The target is an Mth938-like domain-containing protein from Alphaproteobacteria.

Target sequence: MSDDQLHLPGQYAIDSYGNGGFRFADMSHKGSLLILPAAMSNWPVKDGDELIETQFTKIIEQADSIDILVLGMGDKMYIPPKPIRQMCKQAGIVIEFMSTSNAVRTYNVLLDEQRRIAAALIAIE

Starting minibinder sequence: EIKVSNSDASFFLTIREQLKRLERLLEEAKDDDDDDDVQEVIENINNLRQREKDYARRHGKRIRELARRV

Here is the predicted structure of the unmutated complex.
């Protein structure tokens, strides 16, 4: 199995980021990171890619367990595409979009507060 | 690599940075006359300010709780 098959049950605080990846749970993950209520896994989305609905399917599938999606958009932040906003809103998920650096801090705080969260984090160099 | 700080100070600095960027996006959406984008940014600003209040309340309560134990 390649590194794009990451599946770590649970949600863990992010210890560090950069160099195209993230560290958590004494592990290193290269690439973007998808954090769902049940597991942390690879998110096959790169910095600079257009965000499209199919990238959010797993989040929507677990919407009953998610109040907040923390979206880390790389070094830049921009307003997410309207179809993605509508998709999350219809599922009862609030999107909070920000740079990846702000997103990792926000995710760790919300995790410590035991909030019902998902995170989709684009890796940065 | 960058280690993640979970200090109170880093959280409030994160909020300030997010607000500055959201305010810039709001002006851009207004200039583009895109009402849906304007509303999305306003909602995110409001959520962020509420999160700041909630965080400050929780830390104030936690600090008072620790002081009572000492």
């Amino acid at each position: 199995m390649s590194d794009d098959q990451l599946h770590l049950p649970g949600q863990y605080a992010i210890d560090s980021y950069g160099n195209g990846g993230f560290r958590f749970a004494d592990m290193s993950h290269k690439g973007s990171l998808l954090i769902l209520p049940a597991a942390m896994s690879n998110w096959p989305v790169k910095d600079g890619d257009e965000l499209i609905e199919t990238q959010f399917t797993k989040i929507i599938e677990q919407a009953d367990s998610i109040d907040i999606l923390v979206l880390g958009m790389g070094d830049k932040m921009y307003i997410p595409p309207k179809p993605i906003r509508q998709m999350c809103k219809q599922a009862g998920i609030v999107i909070e979009f920000m740079s990846t650096s702000n997103a990792v801090r926000t995710y760790n705080v919300l995790l410590d507060e035991q909030r019902r969260i998902a995170a989709a984090l684009i890796a940065i160099e | 690599e960058i280690k993640v700080s979970n200090s109170d100070a880093s959280f409030f600095l994160t909020i300030r940075e997010q607000l500055k960027r959201l305010e810039r996006l709001l002006e851009e959406a207004k200039d583009d006359d895109d009402d849906d984008d304007v509303q999305e940014v306003i909602e995110n600003i409001n959520n962020l300010r509420q999160r700041e209040k909630d965080y400050a309340r929780r830390h104030g309560k936690r600090i008072r709780e620790l002081a009572r134990r000492v």

None of these binders was made or tested; all structures and binding effects are predictions.

## Variant 1

The binder received E1K, V4Y and D37N. In its N-terminal loop, E1 had hydrogen-bonded to target S16, while V4 nestled among target I14, Y17, V104 and R105 and paired backbones with D15. In helix 2, D37 had formed a salt bridge with target R85.

What these substitutions did, basically, was reduce predicted binding, so the starting sequence remained the working design. K1 only grazed the target, Y4 touched just target S16, and binder I2 lost its backbone pairing with target Y17. Tyrosine was probably too bulky for the valine's niche. N37 still hydrogen-bonded to target R85, without the charge attraction.

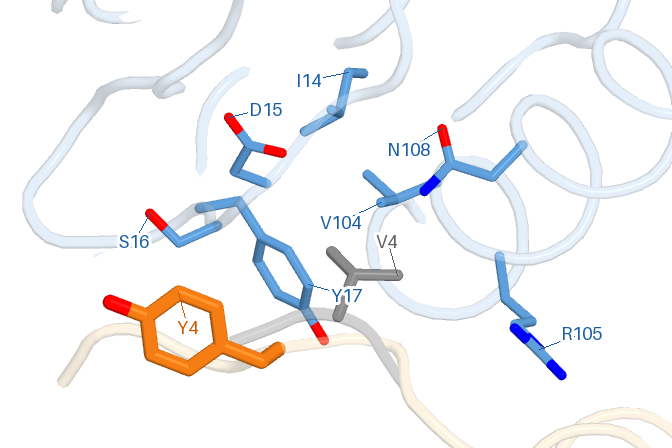
V4Y, with the old side chain in gray, the new one in orange and target residues, including D15, S16 and Y17, in blue. Only one of the repeated predictions is pictured each time, with dashes for its possible hydrogen bonds; the discussion ignores those that don't recur across predictions.

## Variant 2

E1Q replaced the glutamate at target S16, and E40F replaced a helix 2 glutamate lying against target I79 and R85.

Under this pair, the modelled interface became stronger, and both were carried forward. Q1 kept the S16 bond and added one to the target's G18 backbone. F40 settled against target P80, R85, I95 and F97, a largely nonpolar patch that plausibly suits a ring better than a charge. The backbone of binder residues 5–7 also gained hydrogen bonds to target R105.

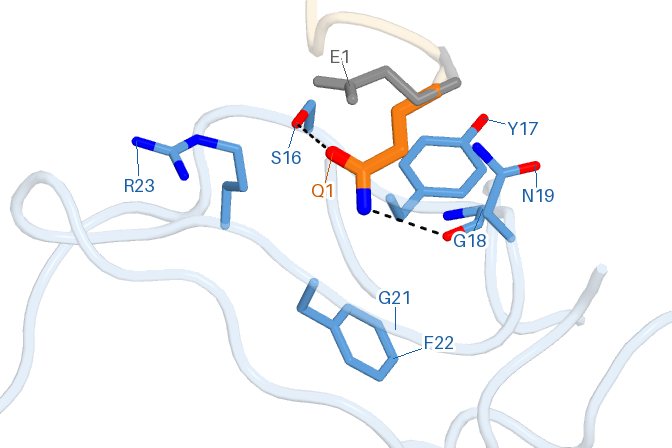
E1Q beside target S16, Y17, G18 and N19.

## Variant 3

R21V, L22I and R51W came next. In helix 1, R21 had bonded to the target's D75 backbone, and L22 had rested on target M77 and F97. In helix 2, R51 had formed a salt bridge with target E96.

The predicted affinity showed a steep decline from the working design. W51 reached target I68, T106 and L110, but the salt bridge was gone, as were the D75 bond, position 22's contact with M77 and the loop's bonds to target R105. New nonpolar contact apparently could not cover these losses.

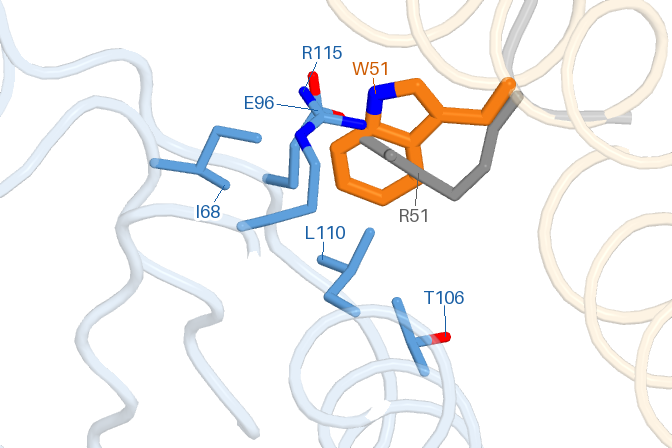
R51W among target I68, E96, T106, L110 and R115.

## Variant 4

This variant combined N6H, A29P and F40M. N6 had bound target R105 through its backbone, A29 had brushed target I79, and F40 had covered the patch around target I95.

Their net effect was to reduce predicted binding. H6 and M40 preserved their predecessors' contacts, but binder D34 lost its salt bridge with target K82. Proline may have disturbed the end of helix 1 and the loop carrying D34.

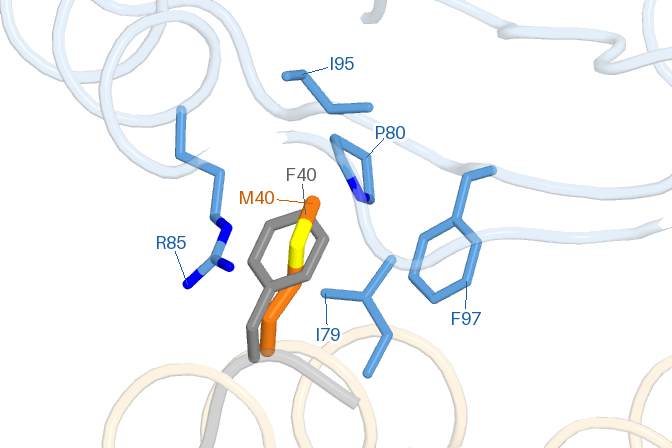
F40M near target P80, R85, I95 and F97.

## Variant 5

N6L and D37N altered partners of target R105 and R85, respectively, while T14P replaced a helix 1 residue lying against target N102 and R105.

Under these substitutions, the computed interface became weaker. L6 traded its backbone bond for side-chain contact, N37 gave up the salt bridge, and binder Q1 left target S16 and Y17. P14 stayed in contact but probably strained the helix, since proline cannot donate a backbone hydrogen bond.

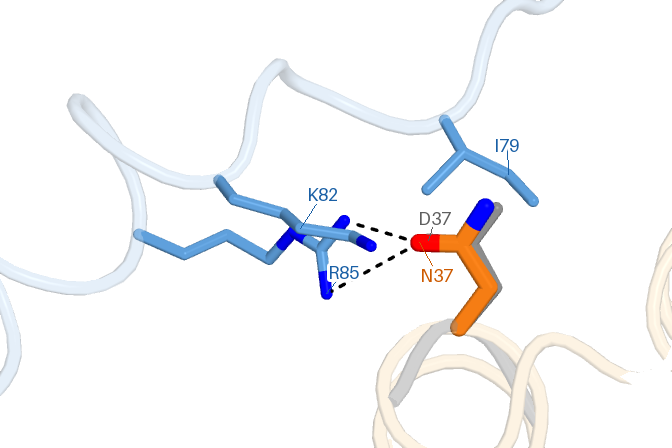
D37N beside target I79, K82 and R85.

## Variant 6

L22F enlarged the leucine on target M77 and F97, and Y55D replaced a helix 2 tyrosine resting on target V109.

Predicted affinity fell far below that of the working design. F22 kept both partners, whereas D55 made no lasting contact, and binder S10 lost its bond to target R105. A short, charged side chain is likely a poor cover for valine, though F22 may also have fitted badly.

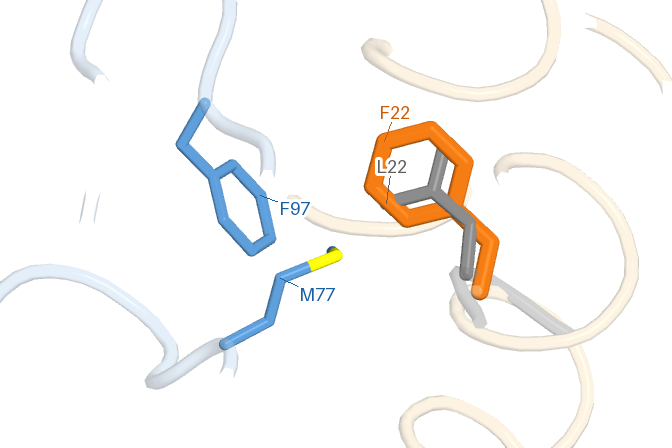
L22F against target M77 and F97.

## Variant 7

E17R changed a residue that only skimmed target N102. N44P removed a helix 2 asparagine that lay on target F97 and hydrogen-bonded to the backbone of I95 and F97.

What the pair did was lower predicted binding. R17 found no stable partner, and P44 scarcely reached F97. Proline could not reproduce the asparagine's bonds to this target strand and may also have bent the helix.

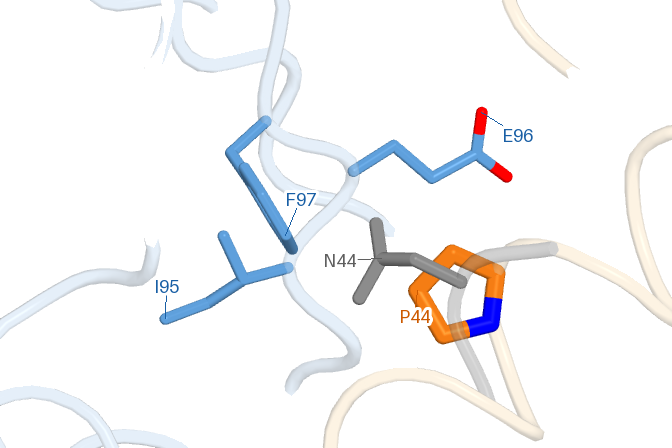
N44P beside target I95, E96 and F97.

## Variant 8

L25Y replaced a helix 1 leucine touching target M77, I79 and F97, and N44L replaced the strand-binding asparagine.

With these changes, the modelled interface became much weaker. Y25 retained only I79. L44 lay against target E96 and F97 without hydrogen bonding, and the loop's backbone released target R105. The results suggested that position 25 needed a compact shape, position 44 a polar tip, or both.

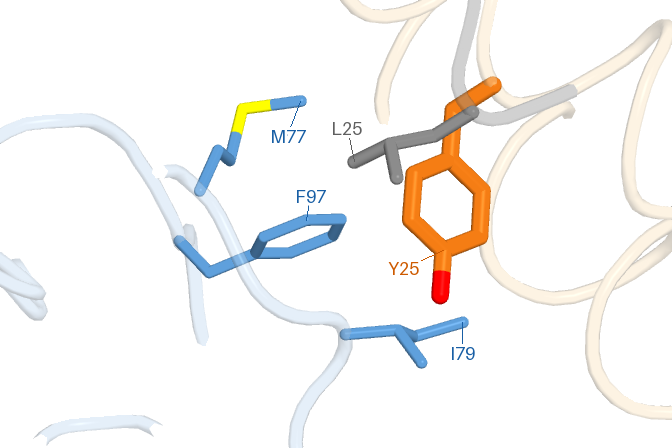
L25Y near target M77, I79 and F97.

## Variant 9

Q18V and R58N were tried together. Q18 had touched target M77 and M98 and bonded to N102 and the F97 backbone; R58 had formed a salt bridge with target E113.

The affinity prediction showed no real departure from the working design, which was retained. V18 rested on target M98 and N102, while N58 hardly reached E113. Several hydrogen bonds vanished, including some to target R105, and the contacts did not explain why this cost so little.

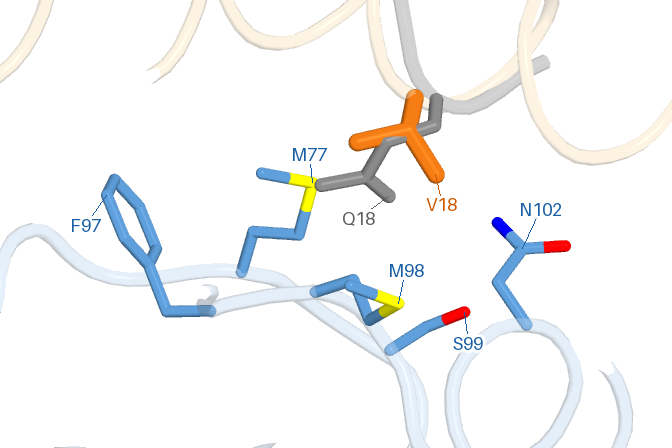
Q18V among target M77, F97, M98 and N102.

## Variant 10

Q1V, V4Y and S5E all fell in the N-terminal loop. Q1 had bound target S16 and G18, V4 had occupied the niche by target I14 and V104, and the S5 backbone had bound target R105.

Together they sharply reduced predicted binding. None of the new residues held a contact. As in variant 1, tyrosine may have been too large, here with no polar side chain at position 1 to help hold the loop.

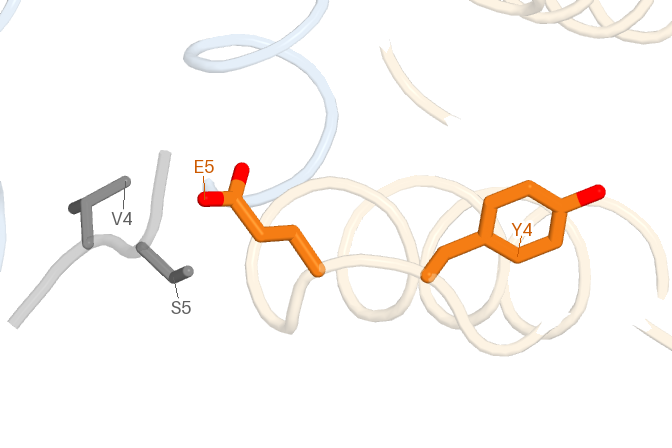
V4Y and S5E, with the old binder laid onto the new pose and no target residue close enough to draw.

## Variant 11

This variant carried N6T, Q18T and L48I. N6 had bound target R105 through its backbone, Q18 had spanned target M77, F97, M98 and N102, and L48 had made no consistent contact.

Under these substitutions, the predicted interface became stronger, and all three entered the working design. T6 kept the backbone bond, T18 held only the bond to N102, and I48 grazed target E96 and M98. Binder N44, N47 and R51 now lay against target E96, although N44 lost its bond to I95. Helix 2 may have seated more closely, but no single substitution could be credited.

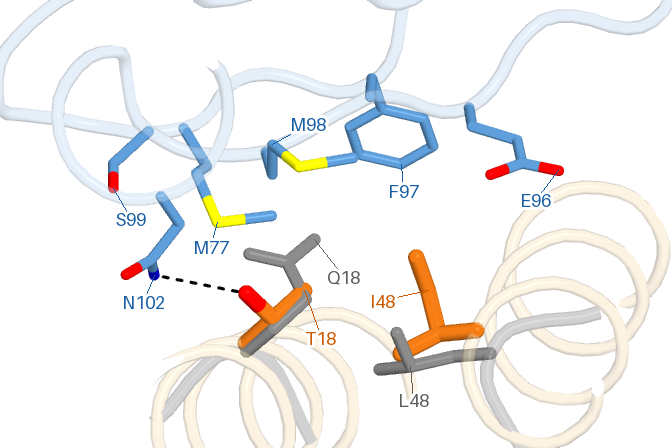
Q18T and L48I near target E96, F97, M98 and N102.

## Variant 12

V4L lengthened the valine in the niche by target I14 and V104, and E17K reversed a charge at the fringe of target N102.

Computed affinity declined from the working design. L4 kept the valine's partners and K17 had no steady one, but binder residues 5–7 lost their bonds to target R105. Even a modestly larger side chain may have displaced the loop.

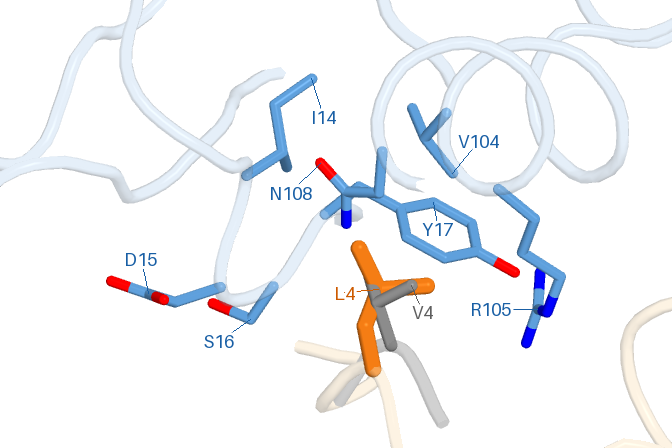
V4L among target I14, D15, Y17, V104 and R105.

## Variant 13

V4A shrank the same valine, N47G removed a side chain resting on target E96, and Q50E changed a residue with no regular target contact.

What this set did was reduce predicted binding. A4 kept its pairing with target D15 but lost V104 and R105, and residues 5–7 again released R105. G47 only brushed E96, and E50 stayed unengaged. Alanine probably underfilled the niche, and glycine may have loosened helix 2.

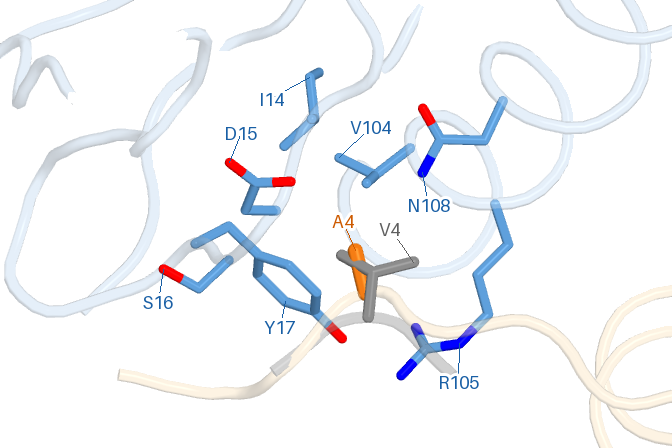
V4A near target I14, Y17, V104 and N108.

## Variant 14

S5D, F40W and N44V changed the serine bound to target R105, the ring on the target's I95 patch and the asparagine bonded to the target's F97 backbone.

Under this combination, the predicted interface became far weaker. No reliable binding arrangement emerged, so new contacts could not be read. Crowding by tryptophan and loss of the asparagine's bond were both possible causes.

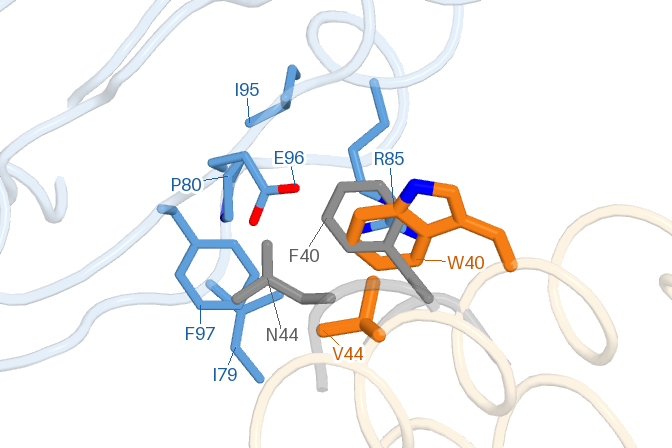
F40W and N44V with target P80, R85, I95 and F97.

## Variant 15

I2N, V4A and D37N were combined. I2 and V4 had paired backbones with target Y17 and D15, and D37 had formed the salt bridge with target R85.

The affinity prediction was a decline from the working design. Both pairings survived, and N2 added a bond to the Y17 backbone. However, A4 again lost target V104 and R105, residues 5–7 let go of R105, and N37 offered only a neutral hydrogen bond. These losses likely outweighed the gain.

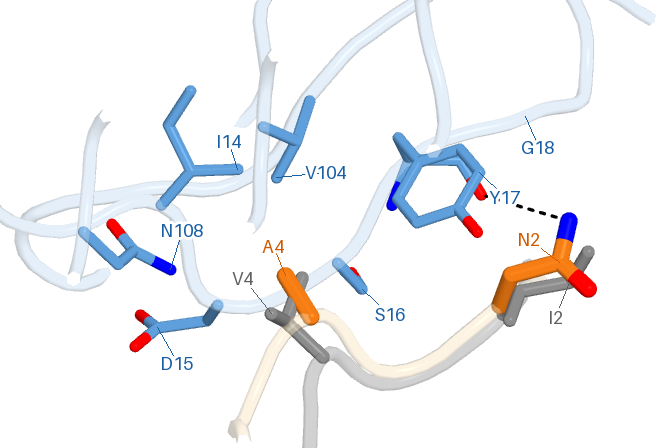
V4A and I2N along target I14, D15, S16 and Y17.

## Variant 16

I15H changed a helix 1 residue with no persistent target contact, and N44V replaced the asparagine on target E96 and F97.

The effect was to lower predicted binding. H15 stayed off the target, and V44 touched F97 without bonding to it. Binder D54 and R58 also lost salt bridges with target R115 and D112, suggesting that N44 had helped position helix 2.

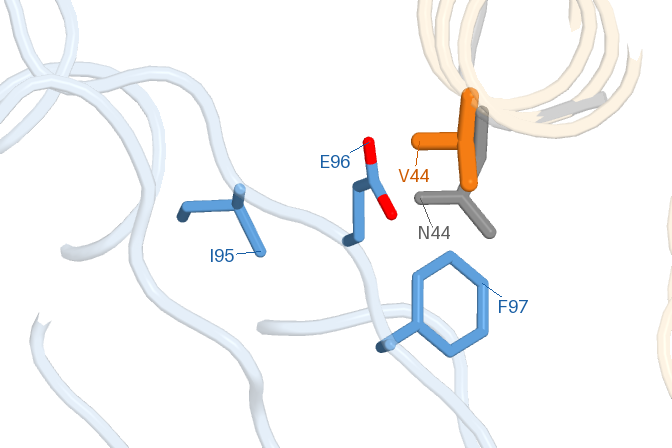
N44V beside target I95, E96 and F97.

## Variant 17

T14Q, L25Y and F40Y enlarged three residues. T14 had touched target N102 and R105, L25 target M77, I79 and F97, and F40 the target's I95 patch.

Under these substitutions, the modelled interface became much weaker. Q14 kept its partners, but Y25 made only glancing contact, Y40 lost I95, and binder Q1 left target S16 and Y17. The tyrosines were probably too large or polar for these sites.

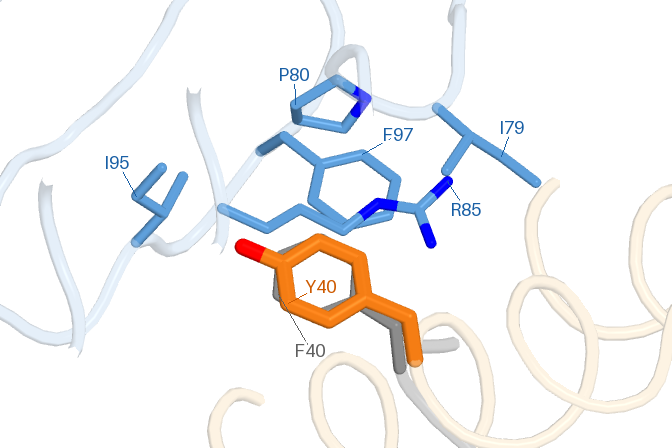
F40Y near target P80, R85, I95 and F97.

## The final design

Variant 11 was the best design, carrying E1Q, N6T, Q18T, E40F and L48I. It was predicted to bind better than the starting binder, with a confidently modelled interface.

Final sequence: QIKVSTSDASFFLTIRETLKRLERLLEEAKDDDDDDDVQFVIENINNIRQREKDYARRHGKRIRELARRV

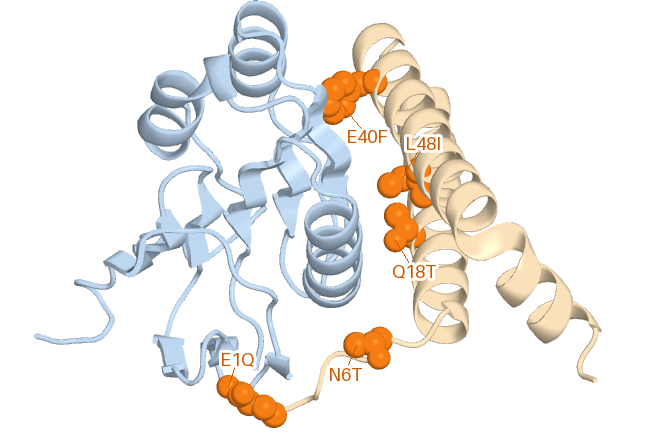
The final complex, with the target in pale blue, the binder in pale orange and side chains that differ from the start as orange spheres.

## What the target wants

Because substitutions always came in groups, these preferences are inferences. In the binder's N-terminal loop, the predictions favored glutamine at position 1, backbone pairing of residues 2 and 4 with target Y17 and D15, and backbone bonds from residues 5–7 to target R105. Valine suited position 4; every variant with a smaller or larger residue there fared worse.

On the target's nonpolar surface, the predictions favored leucines at binder positions 22 and 25 against M77 and F97, phenylalanine at 40 against P80 and I95, and tyrosine at 55 over V109. The favored polar partners were binder N44 for the target's F97 backbone, D37 for target R85 and R51 for target E96. Position 18 was more forgiving, with threonine bonding to target N102 in the best design.

The predictions argued against prolines in the helices, larger aromatics at positions 22, 25 and 40, nonpolar replacements for N44, and removing the charge at 37 or 51.